Side-chain replacements in a nanobody designed against a CSD domain-containing protein

The target is a CSD domain-containing protein from unclassified Bdellovibrionales.

Target sequence: MIFGRIKCYFQSRGYGYIEDFSGREVYFYYTSVEGAAPCDIVNGASVCFEVISTGIGLEAQHVKISNML

Starting nanobody, numbered sequentially along the chain: QVKLEESGGGLVQAGRSLRLSCAASEHTSSIDYWGWFRQAPGKERESVAVIAVSSGLTSYADSVKGRFTISRDNAKKTLYLQMNSLKPEDTAVYYCAAALRGGPFEKSWGQGTQVTVSS

Backbone model:
Amino acid sequence: MIFGRIKCYFQSRGYGYIEDFSGREVYFYYTSVEGAAPCDIVNGASVCFEVISTGIGLEAQHVKISNML
Amino acid sequence: QVKLEESGGGLVQAGRSLRLSCAASEHTSSIDYWGWFRQAPGKERESVAVIAVSSGLTSYADSVKGRFTISRDNAKKTLYLQMNSLKPEDTAVYYCAAALRGGPFEKSWGQGTQVTVSS
């Protein structure tokens, strides 16, 4: 389990980037987000997730949004 | 930015315990993530333990799971790292770091406290 914050999410494209607390850039697809509709994914949201290494970078899995203002 | 000050480092024998403290001042109610990093000589700084303040969830490096415990005291505005069963490999400068919610995802860092574990 890794902690981060959604840095940017592109609603029309369905993907975005998380910055984890260690400073790594990790991307995610909206389909990896659990418990939230795509329209509720917002920049600056606090998240926890699992990370995998792909051939082109880091990707987030099982993304949960924990910041419910 | 939040101001952070570490304390509790020192020289300790392998197998013993040590507790680090990190006192926060200014903007402490806005801390979103609060954690410990360490840097051994000749190595890159690594994450040790982090707490997500809003949820209370914790994350640990594999090398410290079962031995280290992160906790905080909200009233004292202090983060703790209880380090049990210390090993020479735990020798490093330990840094406290925090990120505030609602702004740039930038960490504030303490000055560091040295932990040296002798065999």

All structures and outcomes here are computed predictions, and none has been measured in an experiment.

The first mutant combines G103E and F105Q in the binder's CDR3, and in the predictions the pair appears to compromise binding. Originally, the backbone of G103 hydrogen-bonds to target R5, while F105 packs against target G4, R5, E19, D20 and F21. The mutant cannot be placed reliably on the target. Losing glycine's flexibility or phenylalanine's nonpolar surface could each be responsible, and the starting design is kept.

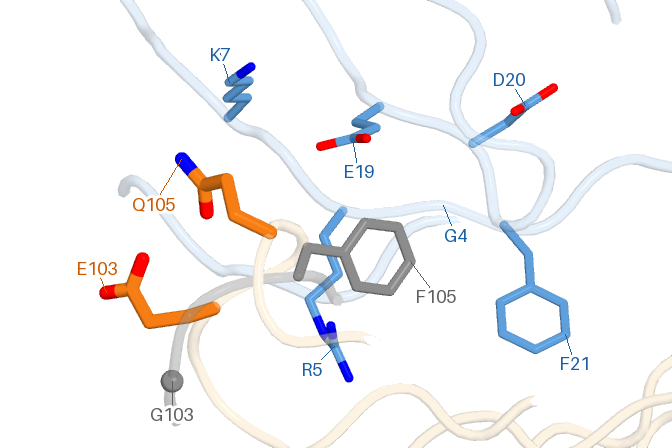
G103E and F105Q near target R5, E19 and F21, with old side chains in gray, new ones in orange and target residues in blue. Here and below, any dashes link polar atoms that lie close in one sampled model; the text counts only contacts that most of the models share.

The F105L form of the binder is predicted to grip the target about as tightly as the starting design. Leucine still meets target R5, E19 and F21, though no longer G4 or D20. An aromatic ring therefore seems dispensable here, but with no gain the replacement is not adopted.

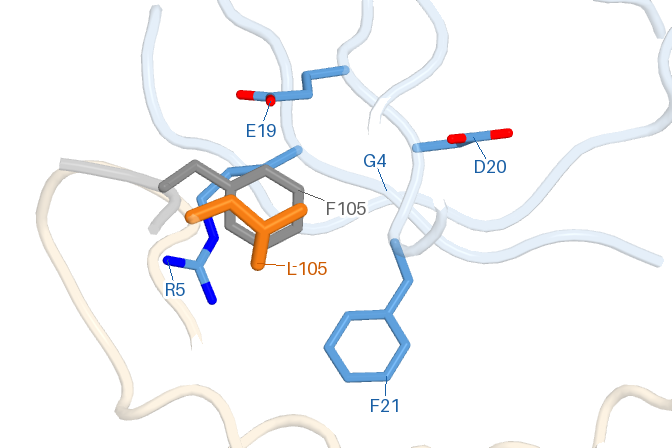
F105L beside target G4, R5, E19, D20 and F21.

Comparing F105H with the starting design, the predicted advantage goes to the starting design. The phenylalanine's packing gives way to an uncertain binding position. Histidine keeps a flat ring but is much more polar, so nonpolar character probably matters more here than ring shape.

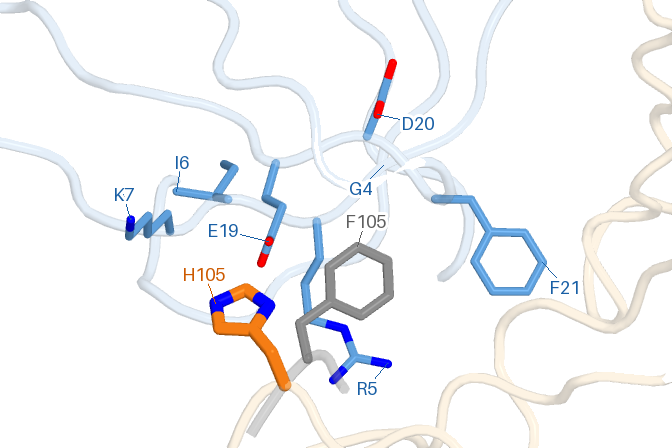
F105H with target R5, E19 and F21 among its neighbors.

Carrying F105M, the binder is improved in predicted binding. Methionine retains the packing on target G4, R5, E19 and F21, and the backbone of neighboring binder P104 gains a hydrogen bond to R5. A flexible nonpolar chain may cover this patch while letting the loop settle more closely. This becomes the best design so far.

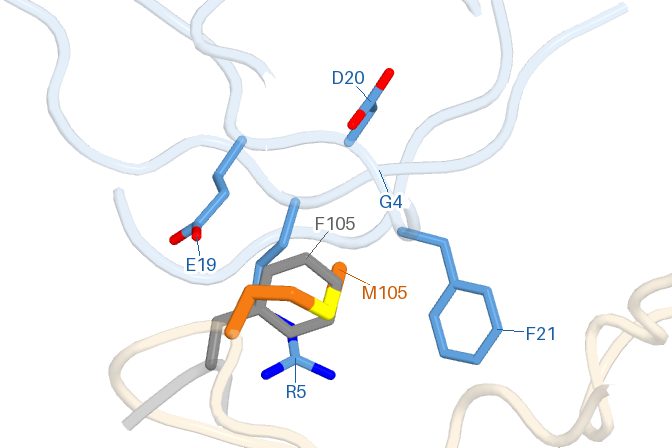
F105M beside target G4, R5, E19, D20 and F21.

According to the predictions, S54G in CDR2 appears to be neutral. The serine only grazes target S66, glycine makes no lasting contact, and binder L57 loses its packing on target M1. With little apparently at stake in this design, the serine stays.

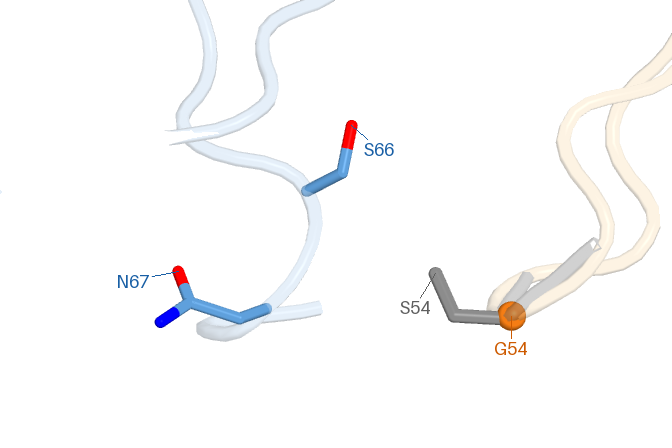
S54G near target S66 and N67.

The S59Y form, also altered in CDR2, is expected to hold the target less tightly than the best design so far. Binder S59 hydrogen-bonds to the backbone of target M1 and rests against F3, whereas the mutant has no dependable docking position. Tyrosine is probably too bulky for this spot, and it is dropped.

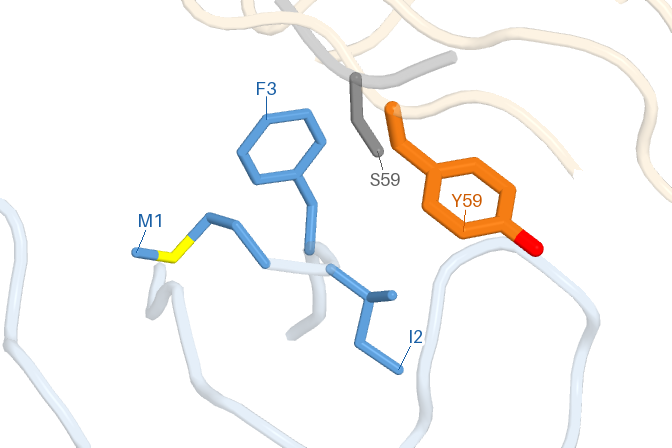
S59Y beside target M1, I2 and F3.

When S59T and A99K together are set against the best design so far, predicted binding favors the existing design by a wide margin. Binder S59 lies against target M1 and F3, and A99 in CDR3 lightly touches target R5 and F21. No reliable complex emerges for the mutant. Threonine adds a branch, and lysine brings length and positive charge near an arginine, but their effects cannot be separated. Neither is kept.

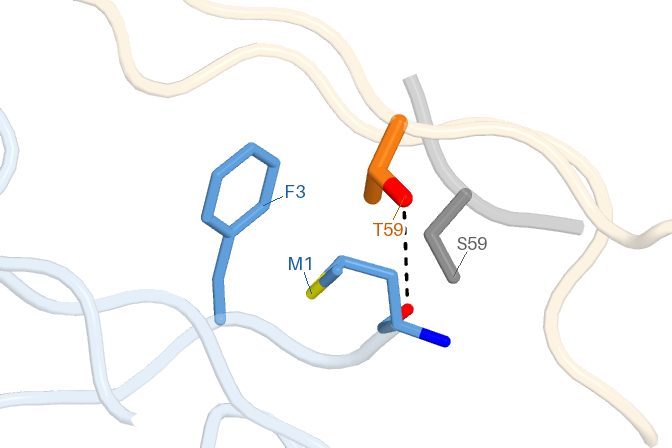
S59T beside target M1 and F3.

With L100E in CDR3, the binder is essentially unchanged in predicted binding. Leucine and glutamate both hydrogen-bond to target R5 through their backbone, which likely explains why such different side chains are interchangeable. The new negative charge forms no salt bridge with R5, and leucine is retained.

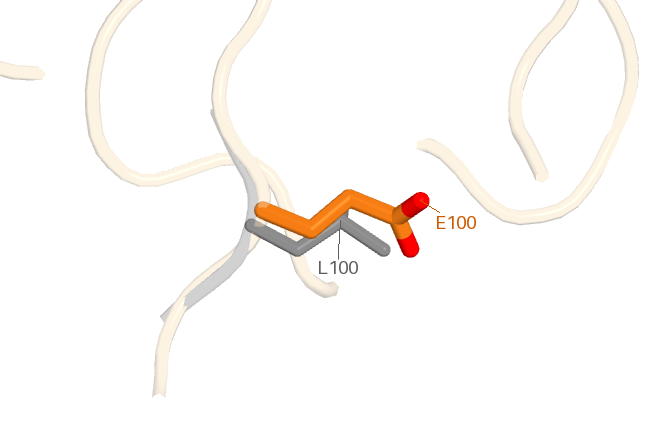
L100E, with no target residue close enough to be drawn.

In the modelling, R101K in CDR3 appears to make little difference to binding. Arginine only brushes target R5, and lysine brushes R5 and L69. The backbone of binder G102 gains a hydrogen bond to R5, without a clear benefit. The replacement preserves the charge at a lightly engaged position and is not carried forward.

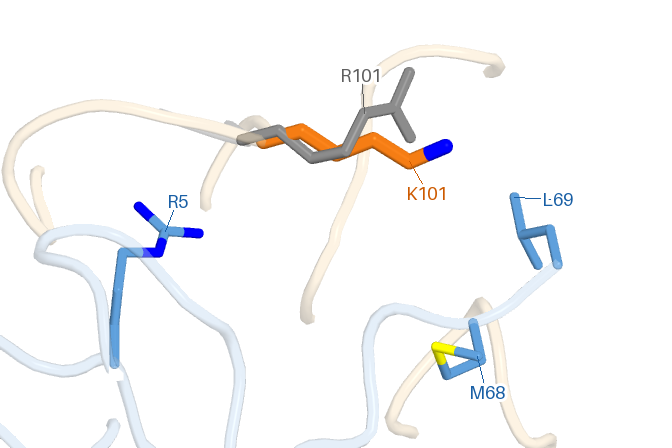
R101K near target R5, M68 and L69.

The form combining T58I in CDR2 with M105F is predicted to grip the target less tightly. Before the change, binder T58 has only marginal contact with target F3, and M105 packs on G4, R5, E19 and F21; afterward, the binder's placement is uncertain. Undoing the earlier methionine gain plausibly contributes, but the starting design docked with F105, so isoleucine may also play a part. Both are discarded.

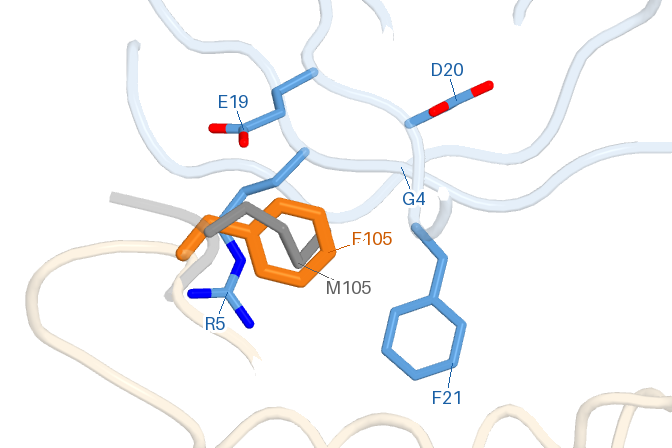
M105F beside target G4, R5, E19, D20 and F21.

Between D32Q in CDR1 and the best design so far, the predicted advantage goes to the mutant. Aspartate forms a salt bridge with target R5 and a hydrogen bond to S46. Glutamine hydrogen-bonds to both, and also packs on target L69 and bonds to its backbone. Binder R101 gains a hydrogen bond to that backbone too, while binder Y33 loses one to the backbone of target V47. Engaging the target's C-terminus through a longer, neutral side chain seems to outweigh the lost charge pair. D32Q is kept.

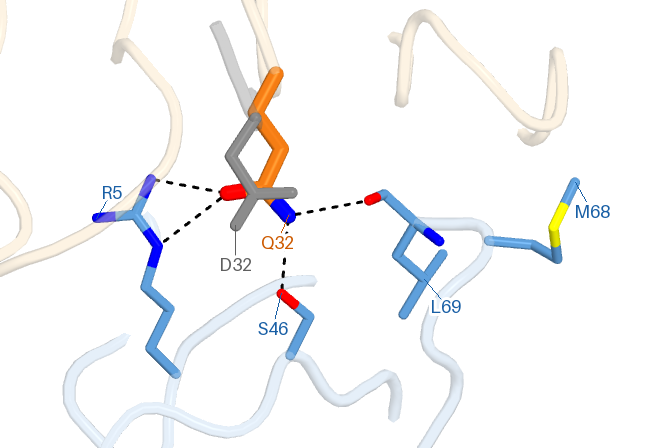
D32Q among target R5, S46, M68 and L69.

Carrying A52V in CDR2 and G103Q in CDR3, the binder is severely impaired in predicted binding. Binder A52 packs on target F3 and the G103 backbone bonds to target R5, but the mutant finds no convincing position. Both replacements enlarge small residues at the interface, so crowding or loop strain is plausible, though neither can be singled out. The pair is rejected.

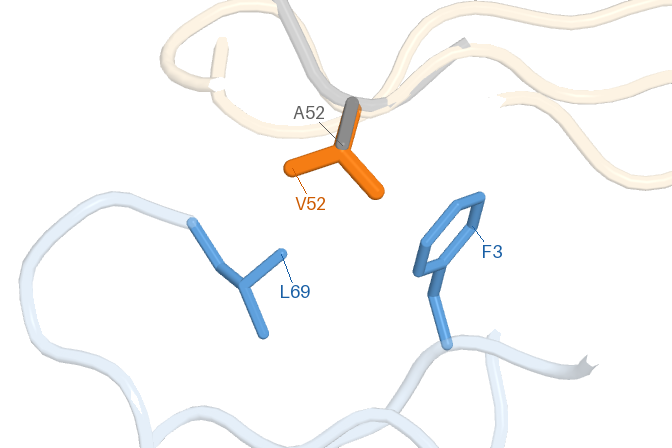
A52V near target F3 and L69, with the mutant laid onto the earlier design's pose.

R101K, now made in the design containing Q32, appears in the predictions to weaken binding. Here the arginine hydrogen-bonds to the backbone of target L69, whereas lysine loses that bond and merely skims R5. The same replacement was neutral earlier, probably because arginine had no such bond to lose. Arginine stays.

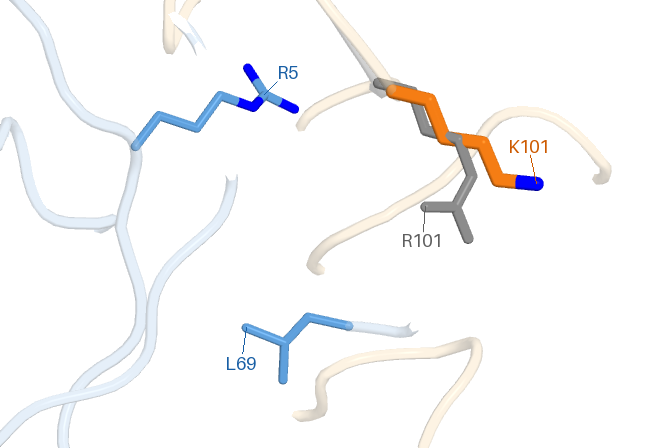
R101K near target R5 and L69.

The S54G form of this same Q32 design is expected to grip the target more tightly. Serine and glycine alike make only faint contact with target M68 and L69, and the gains come from their neighbors. Binder A52 and S55 now pack on L69, and S55 forms a backbone-to-backbone hydrogen bond with M68. Glycine may let CDR2 adapt to the target's tail, an opportunity apparently absent before Q32 engaged it. This becomes the best design so far.

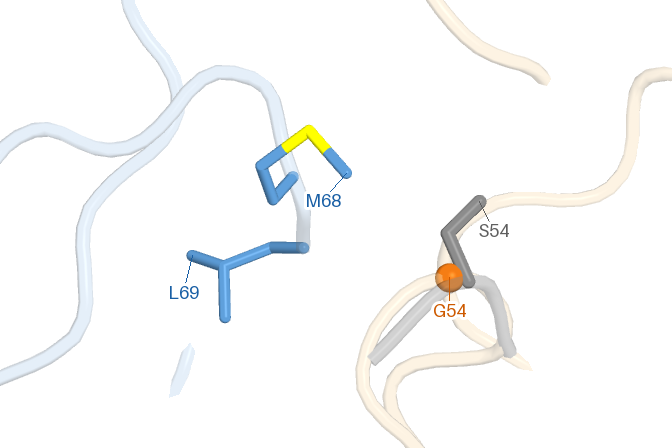
S54G near target M68 and L69.

For Y33F in CDR1 together with S59G, the predicted comparison with the best design so far favors the mutant. Binder F33 keeps the tyrosine's packing on target F3 and F21, but gives up the packing and backbone hydrogen bond at G4. Binder G59 loses the serine's hydrogen bond to target M1 and only grazes M1 and F3. Lost contacts do not explain a gain, although removing two hydroxyls might ease the fit or lower the cost of shedding water. Both are carried forward, with neither credited alone.

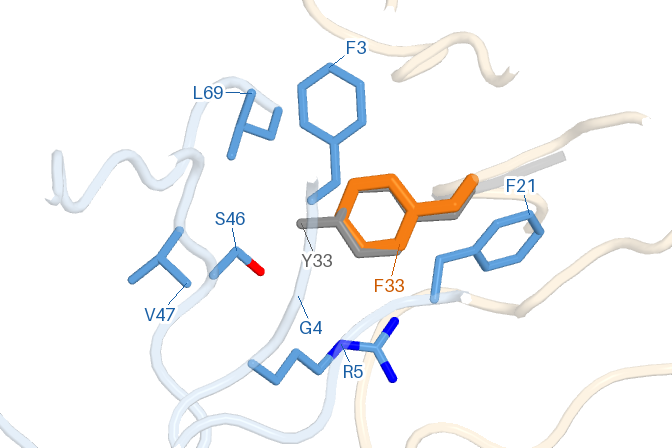
Y33F with target F3, G4 and F21 among the surrounding residues.

With S55K in CDR2, predicted binding is about the same. Serine's backbone hydrogen bond to target M68 is lost, while lysine packs on both M68 and L69, and binder F33 picks up contact with target G4. The gains and the loss may cancel, and serine remains.

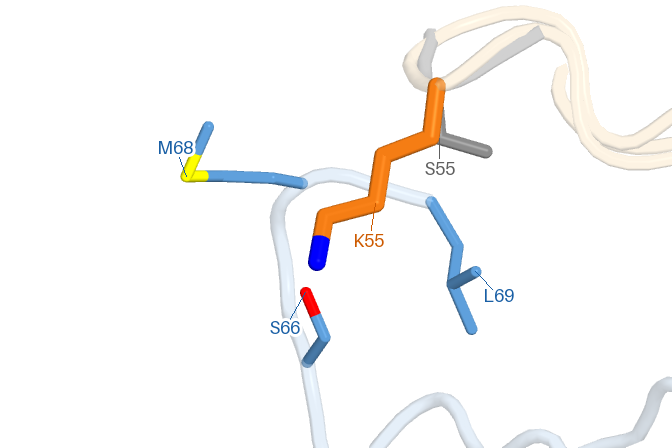
S55K near target S66, M68 and L69.

In the computed comparison, G35D in CDR1 appears to compromise binding heavily. Glycine makes only slight contact with target F21, and the mutant has no trustworthy placement. Aspartate probably forces bulk and charge into a tight space beside that ring, so a lightly touching residue is not necessarily free to change. Glycine is kept.

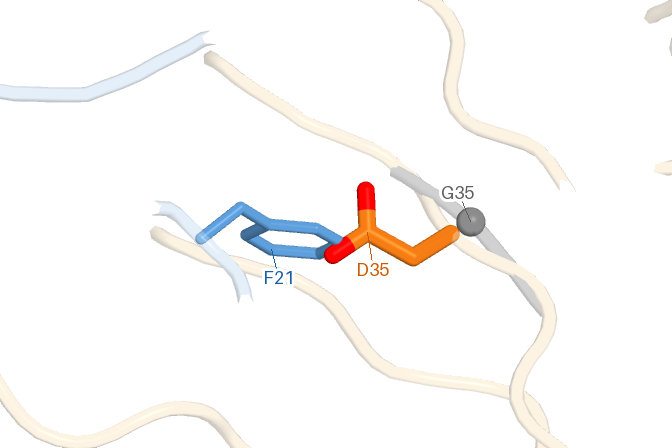
G35D beside target F21, with the mutant laid onto the earlier design's pose.

The G59V form is predicted to hold the target less tightly than the best design so far. Valine packs on target M1 and F3, which glycine scarcely reaches, yet the added contact does not pay. Together with the tyrosine result, this suggests that bulk at binder position 59 disturbs the surrounding fit. Valine is not adopted.

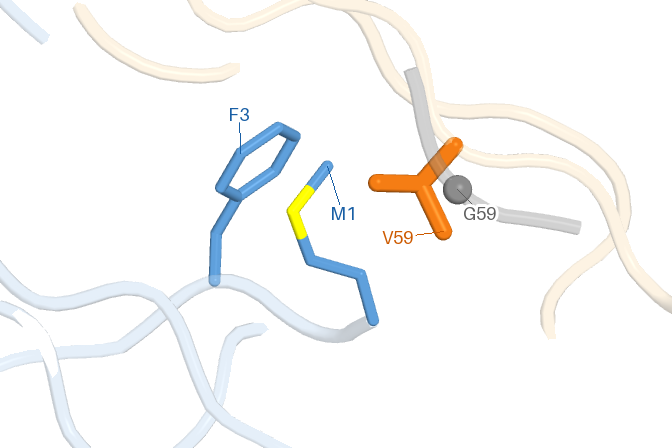
G59V beside target M1 and F3.

Weighing F33M against the best design so far gives a large predicted advantage to the existing design. Methionine still packs on target F3 and F21 and adds G4, while binder L57 loses contact with target M1. These changes hardly account for so large a drop. A rigid, flat ring may suit the two target phenylalanines better than a flexible chain does, and F33 stays.

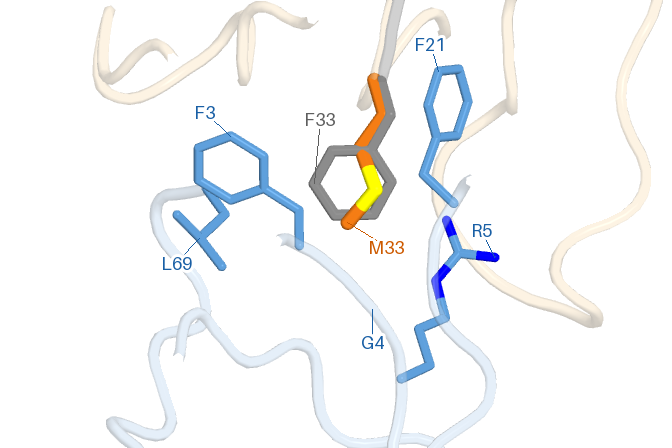
F33M among target F3, G4, R5, F21 and L69.

The best design overall carries D32Q, Y33F, S54G, S59G and F105M. It is predicted to bind far better than the starting design, and its interface is modelled with confidence.

Final sequence: QVKLEESGGGLVQAGRSLRLSCAASEHTSSIQFWGWFRQAPGKERESVAVIAVGSGLTGYADSVKGRFTISRDNAKKTLYLQMNSLKPEDTAVYYCAAALRGGPMEKSWGQGTQVTVSS

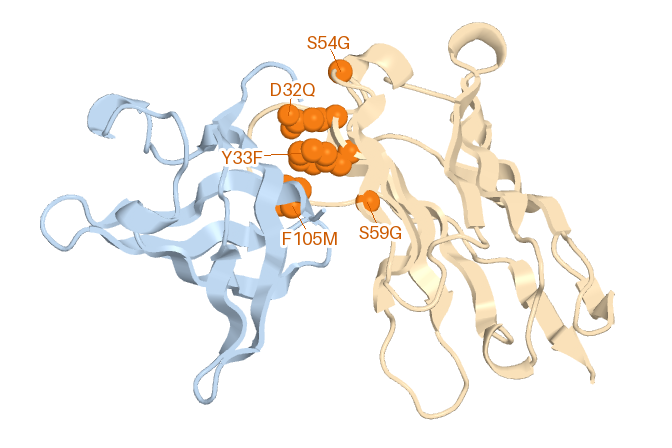
The whole final complex, with the target in pale blue, the binder in pale orange and side chains that differ from the start as orange spheres.

The predictions favor a binder that covers target F3 and F21 with nonpolar side chains. Binder F33 and V50 meet both rings, A52 and L57 pack on F3, and framework F37, A99 and K107 pack on F21, with K107 also bonding to its backbone. Position 33 does best with an aromatic ring. Position 105, lying across target R5, E19 and F21, favors methionine and tolerates leucine or phenylalanine.

Target R5 appears well served by hydrogen bonds from the CDR3 backbone at binder positions 100, 102, 103 and 104, without needing a salt bridge. Glutamine at binder position 32 links target R5, S46 and L69. Once that tail is engaged, the predictions favor arginine at binder position 101 and glycine at 54, with S55 bonding to the backbone of target M68.

The predictions disfavor histidine at binder position 105, methionine at 33, aspartate at 35 and bulky side chains at 59. Enlarging A52, A99 or G103 also warrants caution, although each was changed only alongside another replacement. Overall, they favor close nonpolar packing around the target's two phenylalanines, with small binder residues leaving the loops room to bond to R5 and the C-terminal tail.